# Shaping a helical minibinder against a WXG100 protein

The starting design was a 68-residue minibinder whose two helices lay against a WXG100 family type VII secretion target from Pseudonocardia.

Target: MPELQPSTLRVDPDKIRSMISTYENAANRVYSILTDLNRRGRIEVPWAADRVSVEMTSHYNAQVFDGEYSTYAAIKKYESELRAVTRTLRDILAGYERTEAEAEAAVLAAGRPGGGS

Starting design: MSPAERRRRRRRLNRRIERALERIRELLRRLRRDSDPDEVLEELRRQVEEAMDLAIEAFEDVFEALRR

Here is the predicted structure of the unmutated complex.
């Protein structure tokens, strides 16, 4: 009679844990990409002292790093949303664990030995 | 590649990122409603793989621009 499974969460919590790990690892890898972009991709010293080289360096850094619509900002937002997925999945898992604890308590209460099981 | 072509490629990449994020948000909303959680989790796994491809593409786009 295997009828004591929790019925409120229909997904295997190990699949949720695996997905948390998957998204967390992805977010950490995106963070590493952002770190590499910031460290290695920024042109801090123009290749020449003339005004053209200085202005081209400034435009590049702004387009890649400093603007709201820069490549860096887009990837940073992506990292943030991947981490939000892990928070949502943790909330779902926590809800499952709470429901399972309640179901276990109910089973123990219903199965008290005084009842003649 | 010209500056105009580079700007257009970056905009397309940003739009792809935004669409991927919207799809992930929709999948999370469906997961909370629990209509078919195993299918939603499988799609979430596919979406993270696409997310990583986009991040790597953006990374490579920056360093390709630096070489020019």
């Amino acid at each position: 009679m295997p009828e004591l499974q929790p019925s409120t969460l229909r997904v295997d919590p190990d699949k949720i844990r695996s997905m948390i790990s998957t998204y967390e690892n992805a977010a950490n890898r995106v963070y590493s990409i952002l770190t590499d972009l910031n460290r290695r991709g920024r042109i801090e010293v123009p290749w020449a002292a003339d005004r053209v080289s200085v202005e081209m360096t400034s435009h590049y850094n702004a387009q890649v790093f400093d603007g709201e619509y820069s490549t860096y900002a887009a990837i940073k937002k992506y990292e943030s949303e991947l981490r939000a997925v892990t928070r949502t999945l943790r909330d779902i898992l926590a809800g499952y664990e709470r429901t399972e604890a309640e179901a276990e308590a109910a089973v123990l209460a219903a199965g008290r030995p005084g009842g003649g099981s | 590649m010209s500056p105009a072509e580079r700007r257009r490629r970056r905009r397309r990449l940003n739009r792809r990122i935004e669409r991927a994020l919207e799809r992930i948000r929709e999948l999370l909303r469906r997961l909370r409603r629990d209509s078919d959680p195993d299918e939603v989790l499988e799609e979430l796994r596919r979406q993270v793989e696409e997310a990583m491809d986009l991040a790597i593409e953006a990374f490579e786009d920056v360093f390709e621009a630096l070489r020019r």

The binder's first helix ran from the target's Q63 past Y78 to I92, while its second covered largely nonpolar target residues, including M19, Y23, I33 and L37. All structures and outcomes here were predicted, and none was tested experimentally. Mutations always refer to the binder, and each variant was compared with the parent, the best design up to that point.

## 1. R45K + F59N

R45 rested on the target's M19, and F59 on its I33, D36 and L37. The pair was computed to be strongly unfavorable, and the starting design remained the parent. No reliable binding pose emerged. Replacing an aromatic ring with a small amide probably uncovered a hydrophobic patch, although R45K may have contributed.

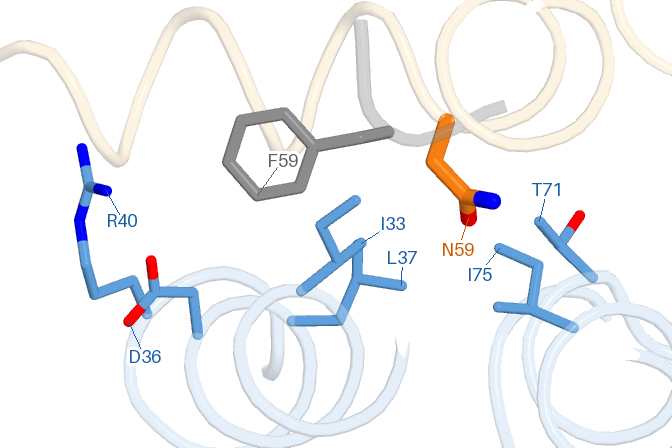
F59N laid onto the parent's pose near target I33, D36 and L37, with the old side chain gray, the new one orange and target residues blue. The close-ups each come from a single predicted structure, whose polar contacts are dashed; the text goes by what most predictions agree on, which may be fewer bonds.

## 2. I56M

I56 only grazed the target's R29 and I33. Its replacement was computed to be highly favorable and gave a new parent. M56 packed against target I33, plausibly because unbranched methionine reaches farther than isoleucine. Contacts also shifted elsewhere: binder L28 gained target A84, while binder L44 lost target Y23.

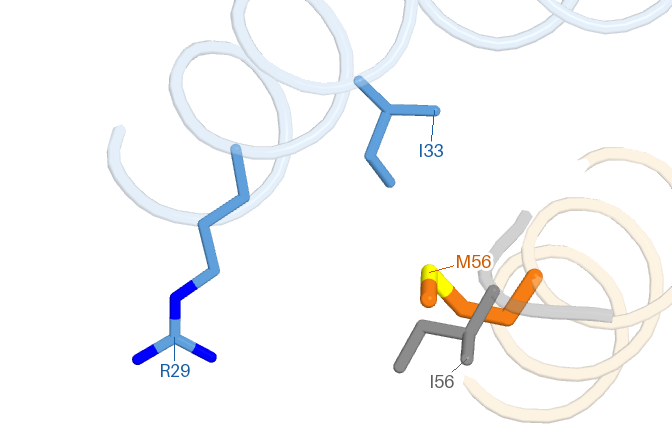
I56M beside target R29 and I33.

## 3. L28K + V48R

L28 lay on the target's A84, V85 and T88. V48 packed against its Y23 and L82 and made a backbone hydrogen bond to its Y78. This variant was computed to be very unfavorable and was dropped. The model could not place it with confidence. Both mutations brought charge to largely nonpolar sites, so either could have been responsible.

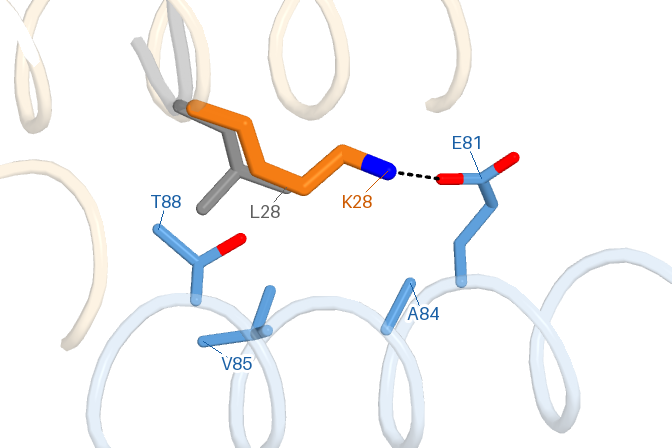
L28K with target E81, A84, V85 and T88.

## 4. V48R

Here the valine against the target's Y23 and L82 was changed alone. The result was again computed to be strongly unfavorable, with no dependable pose, and the parent stood. Arginine at this position was thus enough to do the damage, probably because a long, charged side chain suited a snug hydrophobic site poorly.

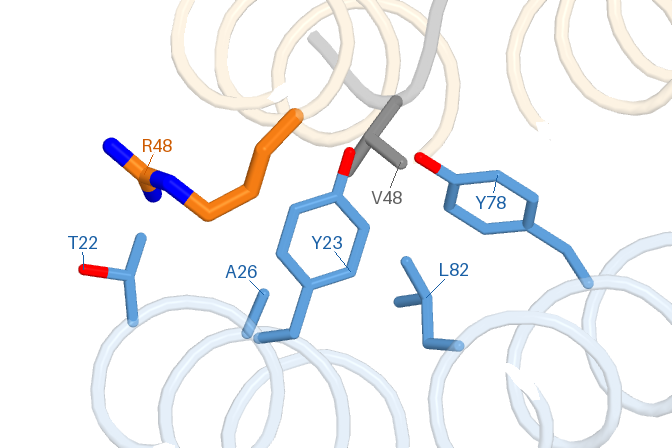
V48R among target Y23, Y78 and L82.

## 5. E18L + L21Y

E18 formed a salt bridge with the target's K77, and L21 touched its K77, Y78 and E81. Together the mutations were computed to be favorable, and the variant became the parent. L18 packed on target Y69 and A74, Y21 kept K77 and E81, and binder I24 picked up target Y78. The new nonpolar contact may have outweighed the lost salt bridge, but neither mutation was tested alone.

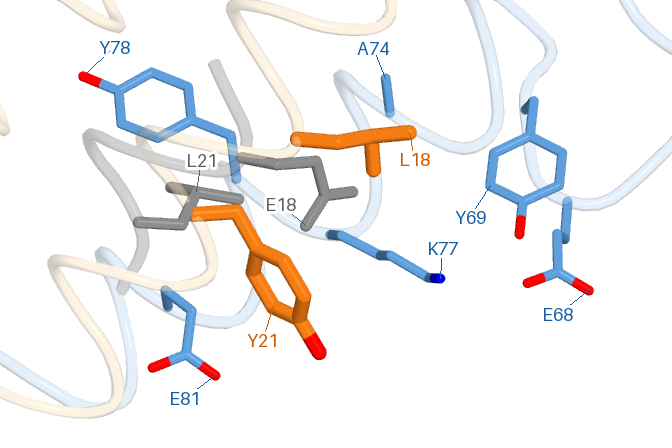
L21Y and E18L near target Y69, A74, K77 and E81.

## 6. Y21H + L28M

Y21 leaned on the target's K77 and E81, and L28 on its A84, V85 and T88. The change was computed to be unfavorable by a wide margin and was not kept. H21 retained both partners, whereas M28 lost target A84, and binder V48 lost target L82. A smaller ring and a more flexible chain may each have loosened the fit.

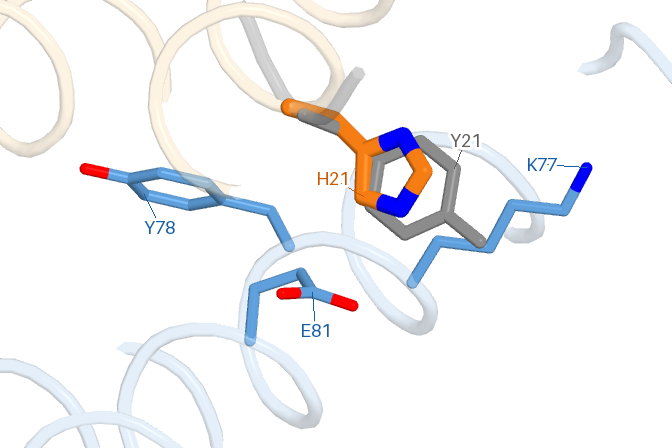
Y21H beside target K77, Y78 and E81.

## 7. R7S + D38E

R7 made a backbone hydrogen bond to the target's Q63, and D38 barely reached its V11. This combination was computed to be favorable and was carried forward. S7 kept the backbone bond and added hydrogen bonds to target H59 and Q63, while E38 only brushed target V11 and K15. The well-placed hydroxyl seemed the likelier cause, though the pairing left that unproven.

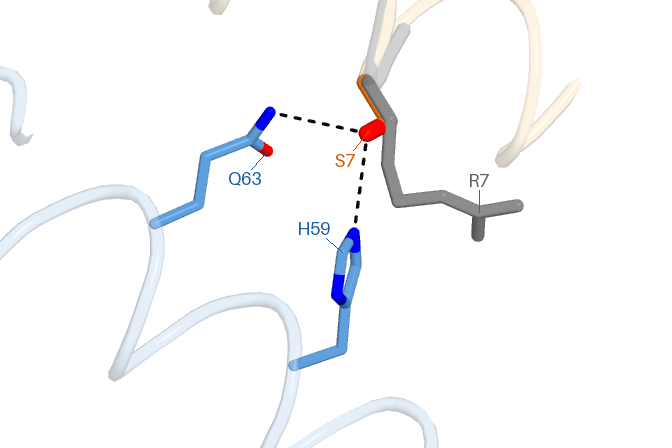
R7S with target H59 and Q63.

## 8. R10K + Y21H

Binder R10 packed along the target's Y60, Q63 and V64 and hydrogen-bonded to Q63, while Y21 lay on its K77 and E81. The variant was computed to be strongly unfavorable and was discarded. Its placement on the target was uncertain. Lysine kept the charge but lacked arginine's flat, hydrogen-bonding guanidinium group; the smaller ring at 21 could equally have mattered.

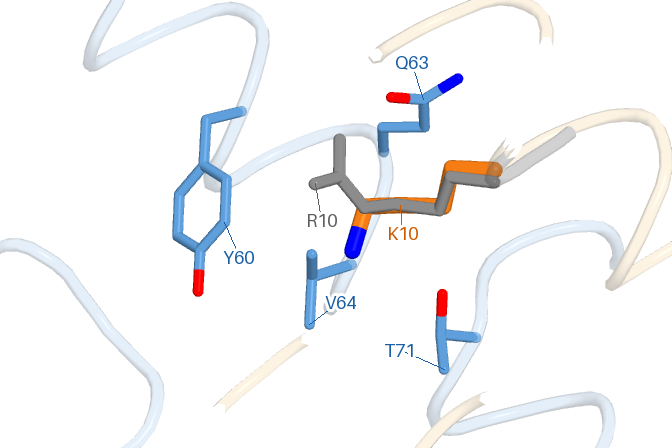
R10K laid onto the parent's pose near target Y60, Q63 and V64.

## 9. L28M + F63M

L28 covered the target's A84, V85 and T88, and F63 its R40 and G41. The two methionines were computed to be markedly unfavorable, leaving the parent in place. M28 lost target T88 and M63 lost target G41. Flexible chains perhaps covered these surfaces less well, and a new salt bridge from binder E38 to target K15 did not compensate.

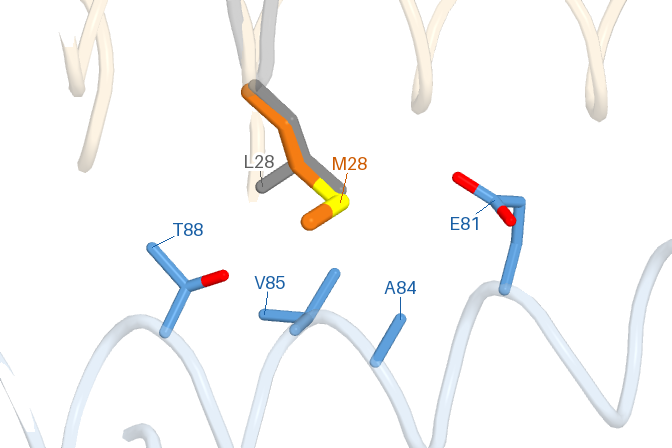
L28M against target A84, V85 and T88.

## 10. L28I + V48Y

L28 sat on the target's A84, V85 and T88, and V48 on its Y23 and L82. This pair was computed to be very unfavorable and was set aside. I28 kept the same partners, but Y48 packed on target T22, Y23 and A26 and no longer met L82. The ring may have been too large for valine's site, although an effect of branching at 28 could not be excluded.

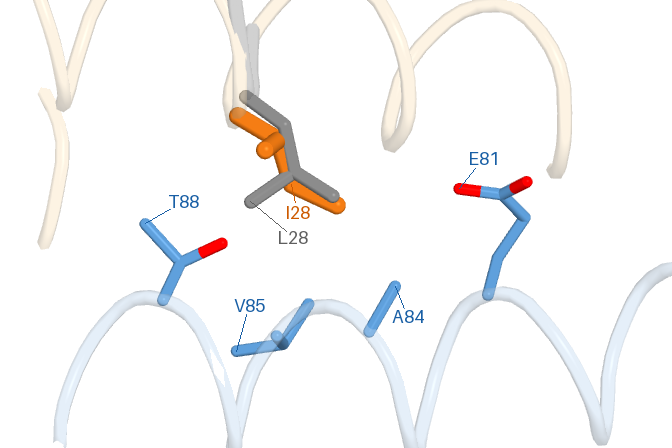
L28I near target A84, V85 and T88.

## 11. R32M + A51L

R32 hydrogen-bonded to the target's T88, and A51 touched its Y78. The outcome was computed to be strongly unfavorable, so the parent was retained. M32 exchanged the hydrogen bond for packing on target T88 and I92. L51 still met target Y78, but binder I24 lost it. Either the missing polar bond or crowding around that tyrosine could explain the result.

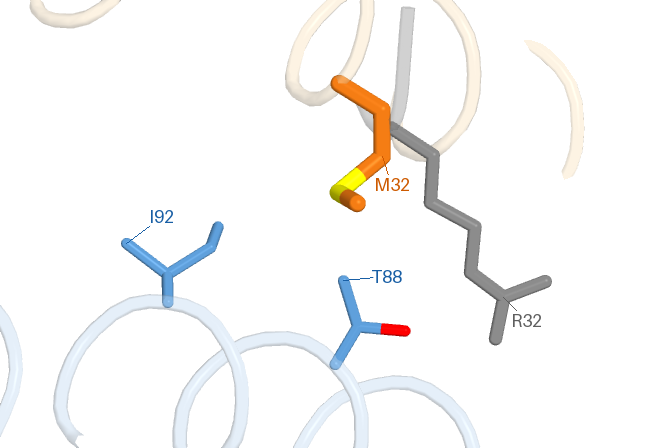
R32M beside target T88 and I92.

## 12. V48R + V62I

V48 contacted the target's Y23, Y78 and L82, and V62 its L37 and V64. The variant was computed to be far less favorable than the parent, which stayed. This time a pose formed: R48 kept valine's partners and added target T22, while I62 added target T71. The cost of burying arginine, harmful alone in variant 4, probably outweighed the extra contacts.

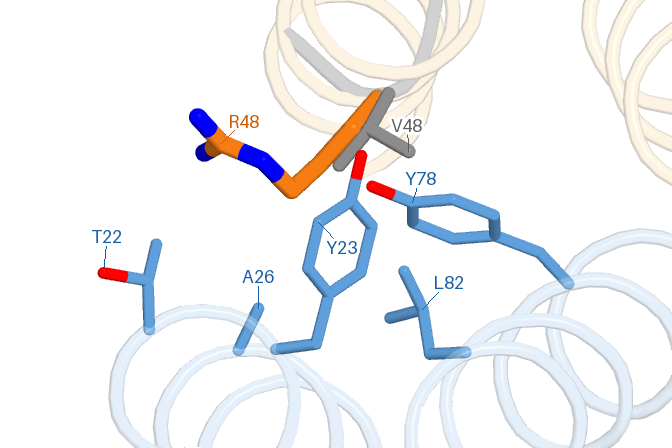
V48R among target T22, Y23, Y78 and L82.

## 13. R45Y

In this parent, R45 scarcely touched the target's Y23. Tyrosine was computed to be unfavorable and was not adopted. Y45 packed on target M19, but binder V48 lost target L82, and both V48 and M52 lost backbone hydrogen bonds to target Y78. Despite new contacts from the first helix, the ring may have nudged the second out of position.

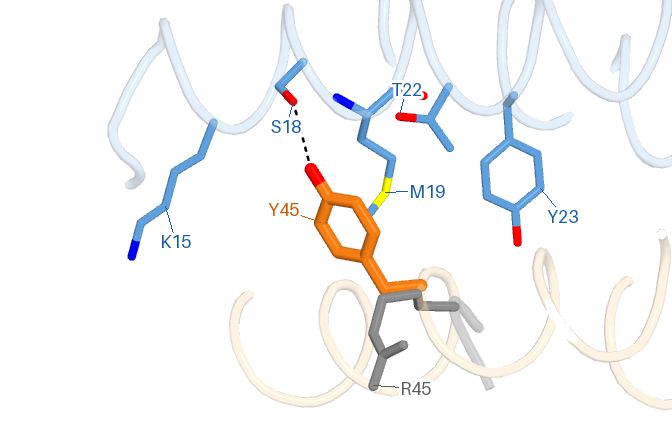
Position 45, mutated as R45Y, near target M19 and Y23.

## 14. A58I

A58 made only glancing contact with the target's T71 and I75. Enlarging it was computed to be highly unfavorable, and the parent was unchanged. I58 packed on target I75, but binder M56 lost target I33 and binder V62 lost target V64. The branched side chain probably acted as a wedge.

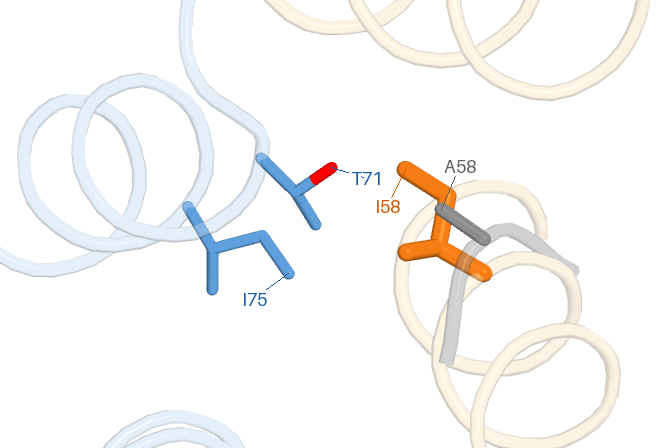
A58I beside target T71 and I75.

## 15. I17T

I17 rested on the target's A74. Threonine was computed to be strongly unfavorable and was rejected. T17 still touched A74, and binder Y21 gained contacts, but binder I24, V48 and M52 lost target Y78, L82 and A26, respectively. A smaller, polar residue likely supported the surrounding hydrophobic packing less well.

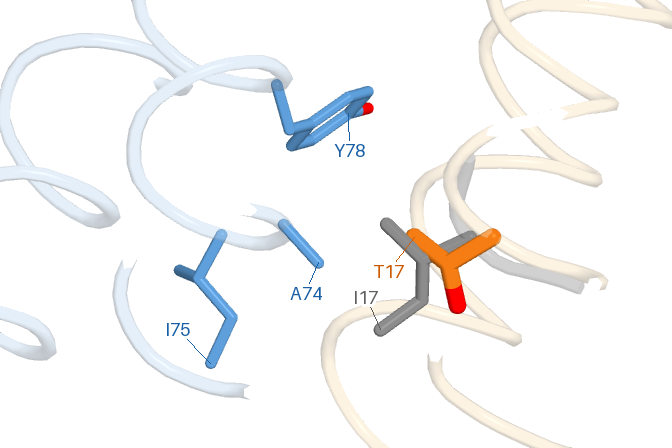
I17T near target A74, I75 and Y78.

## 16. L31Y

L31 packed against the target's T88 and I92. The substitution was computed to be very unfavorable and was not retained. Y31 kept I92 but lost T88, suggesting that the rigid ring fitted less closely than leucine. That small change in contacts did not fully explain so large an effect.

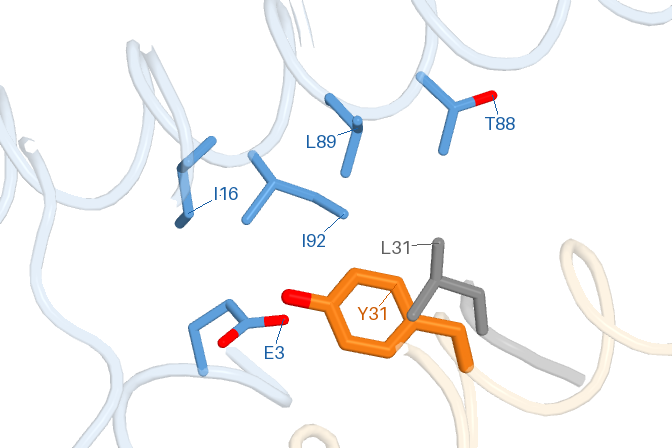
L31Y with target T88 and I92.

## What the predictions favor

The best design was variant 7, carrying R7S + E18L + L21Y + D38E + I56M. It was computed to be far more favorable than the start, with a confidently modelled interface.

Final design: MSPAERSRRRRRLNRRILRAYERIRELLRRLRRDSDPEEVLEELRRQVEEAMDLAMEAFEDVFEALRR

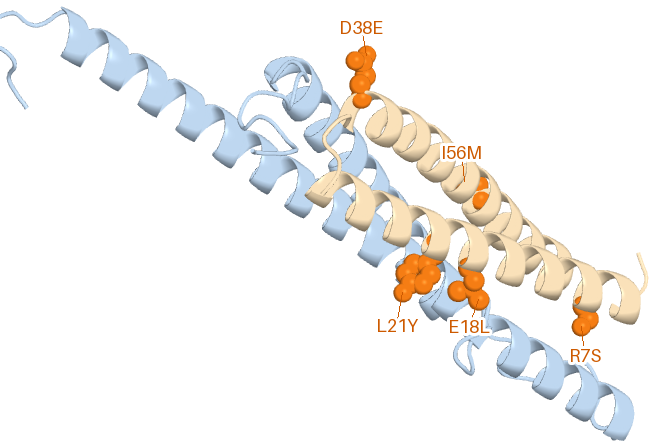
The final complex, with the target pale blue, the binder pale orange and side chains that differ from the start as orange spheres.

The predictions favored closely fitted nonpolar side chains: binder I17 on target A74, L31 on T88 and I92, V48 on Y23 and L82, and M56 on I33, with a small alanine at 58. Evidence from paired mutations, and so less certain, supported binder L18 on target Y69 and A74, leucine at 28, and aromatic rings at 21, 59 and 63. It also supported hydrogen bonds from binder S7 and R10 around target Q63, and from binder R32 to target T88.

The changes to avoid were charge at binder position 48, a small polar residue at 17, and added bulk at 31, 45 or 58. Extra reach was favored where it appeared to close a gap, but not where neighbors lost their packing.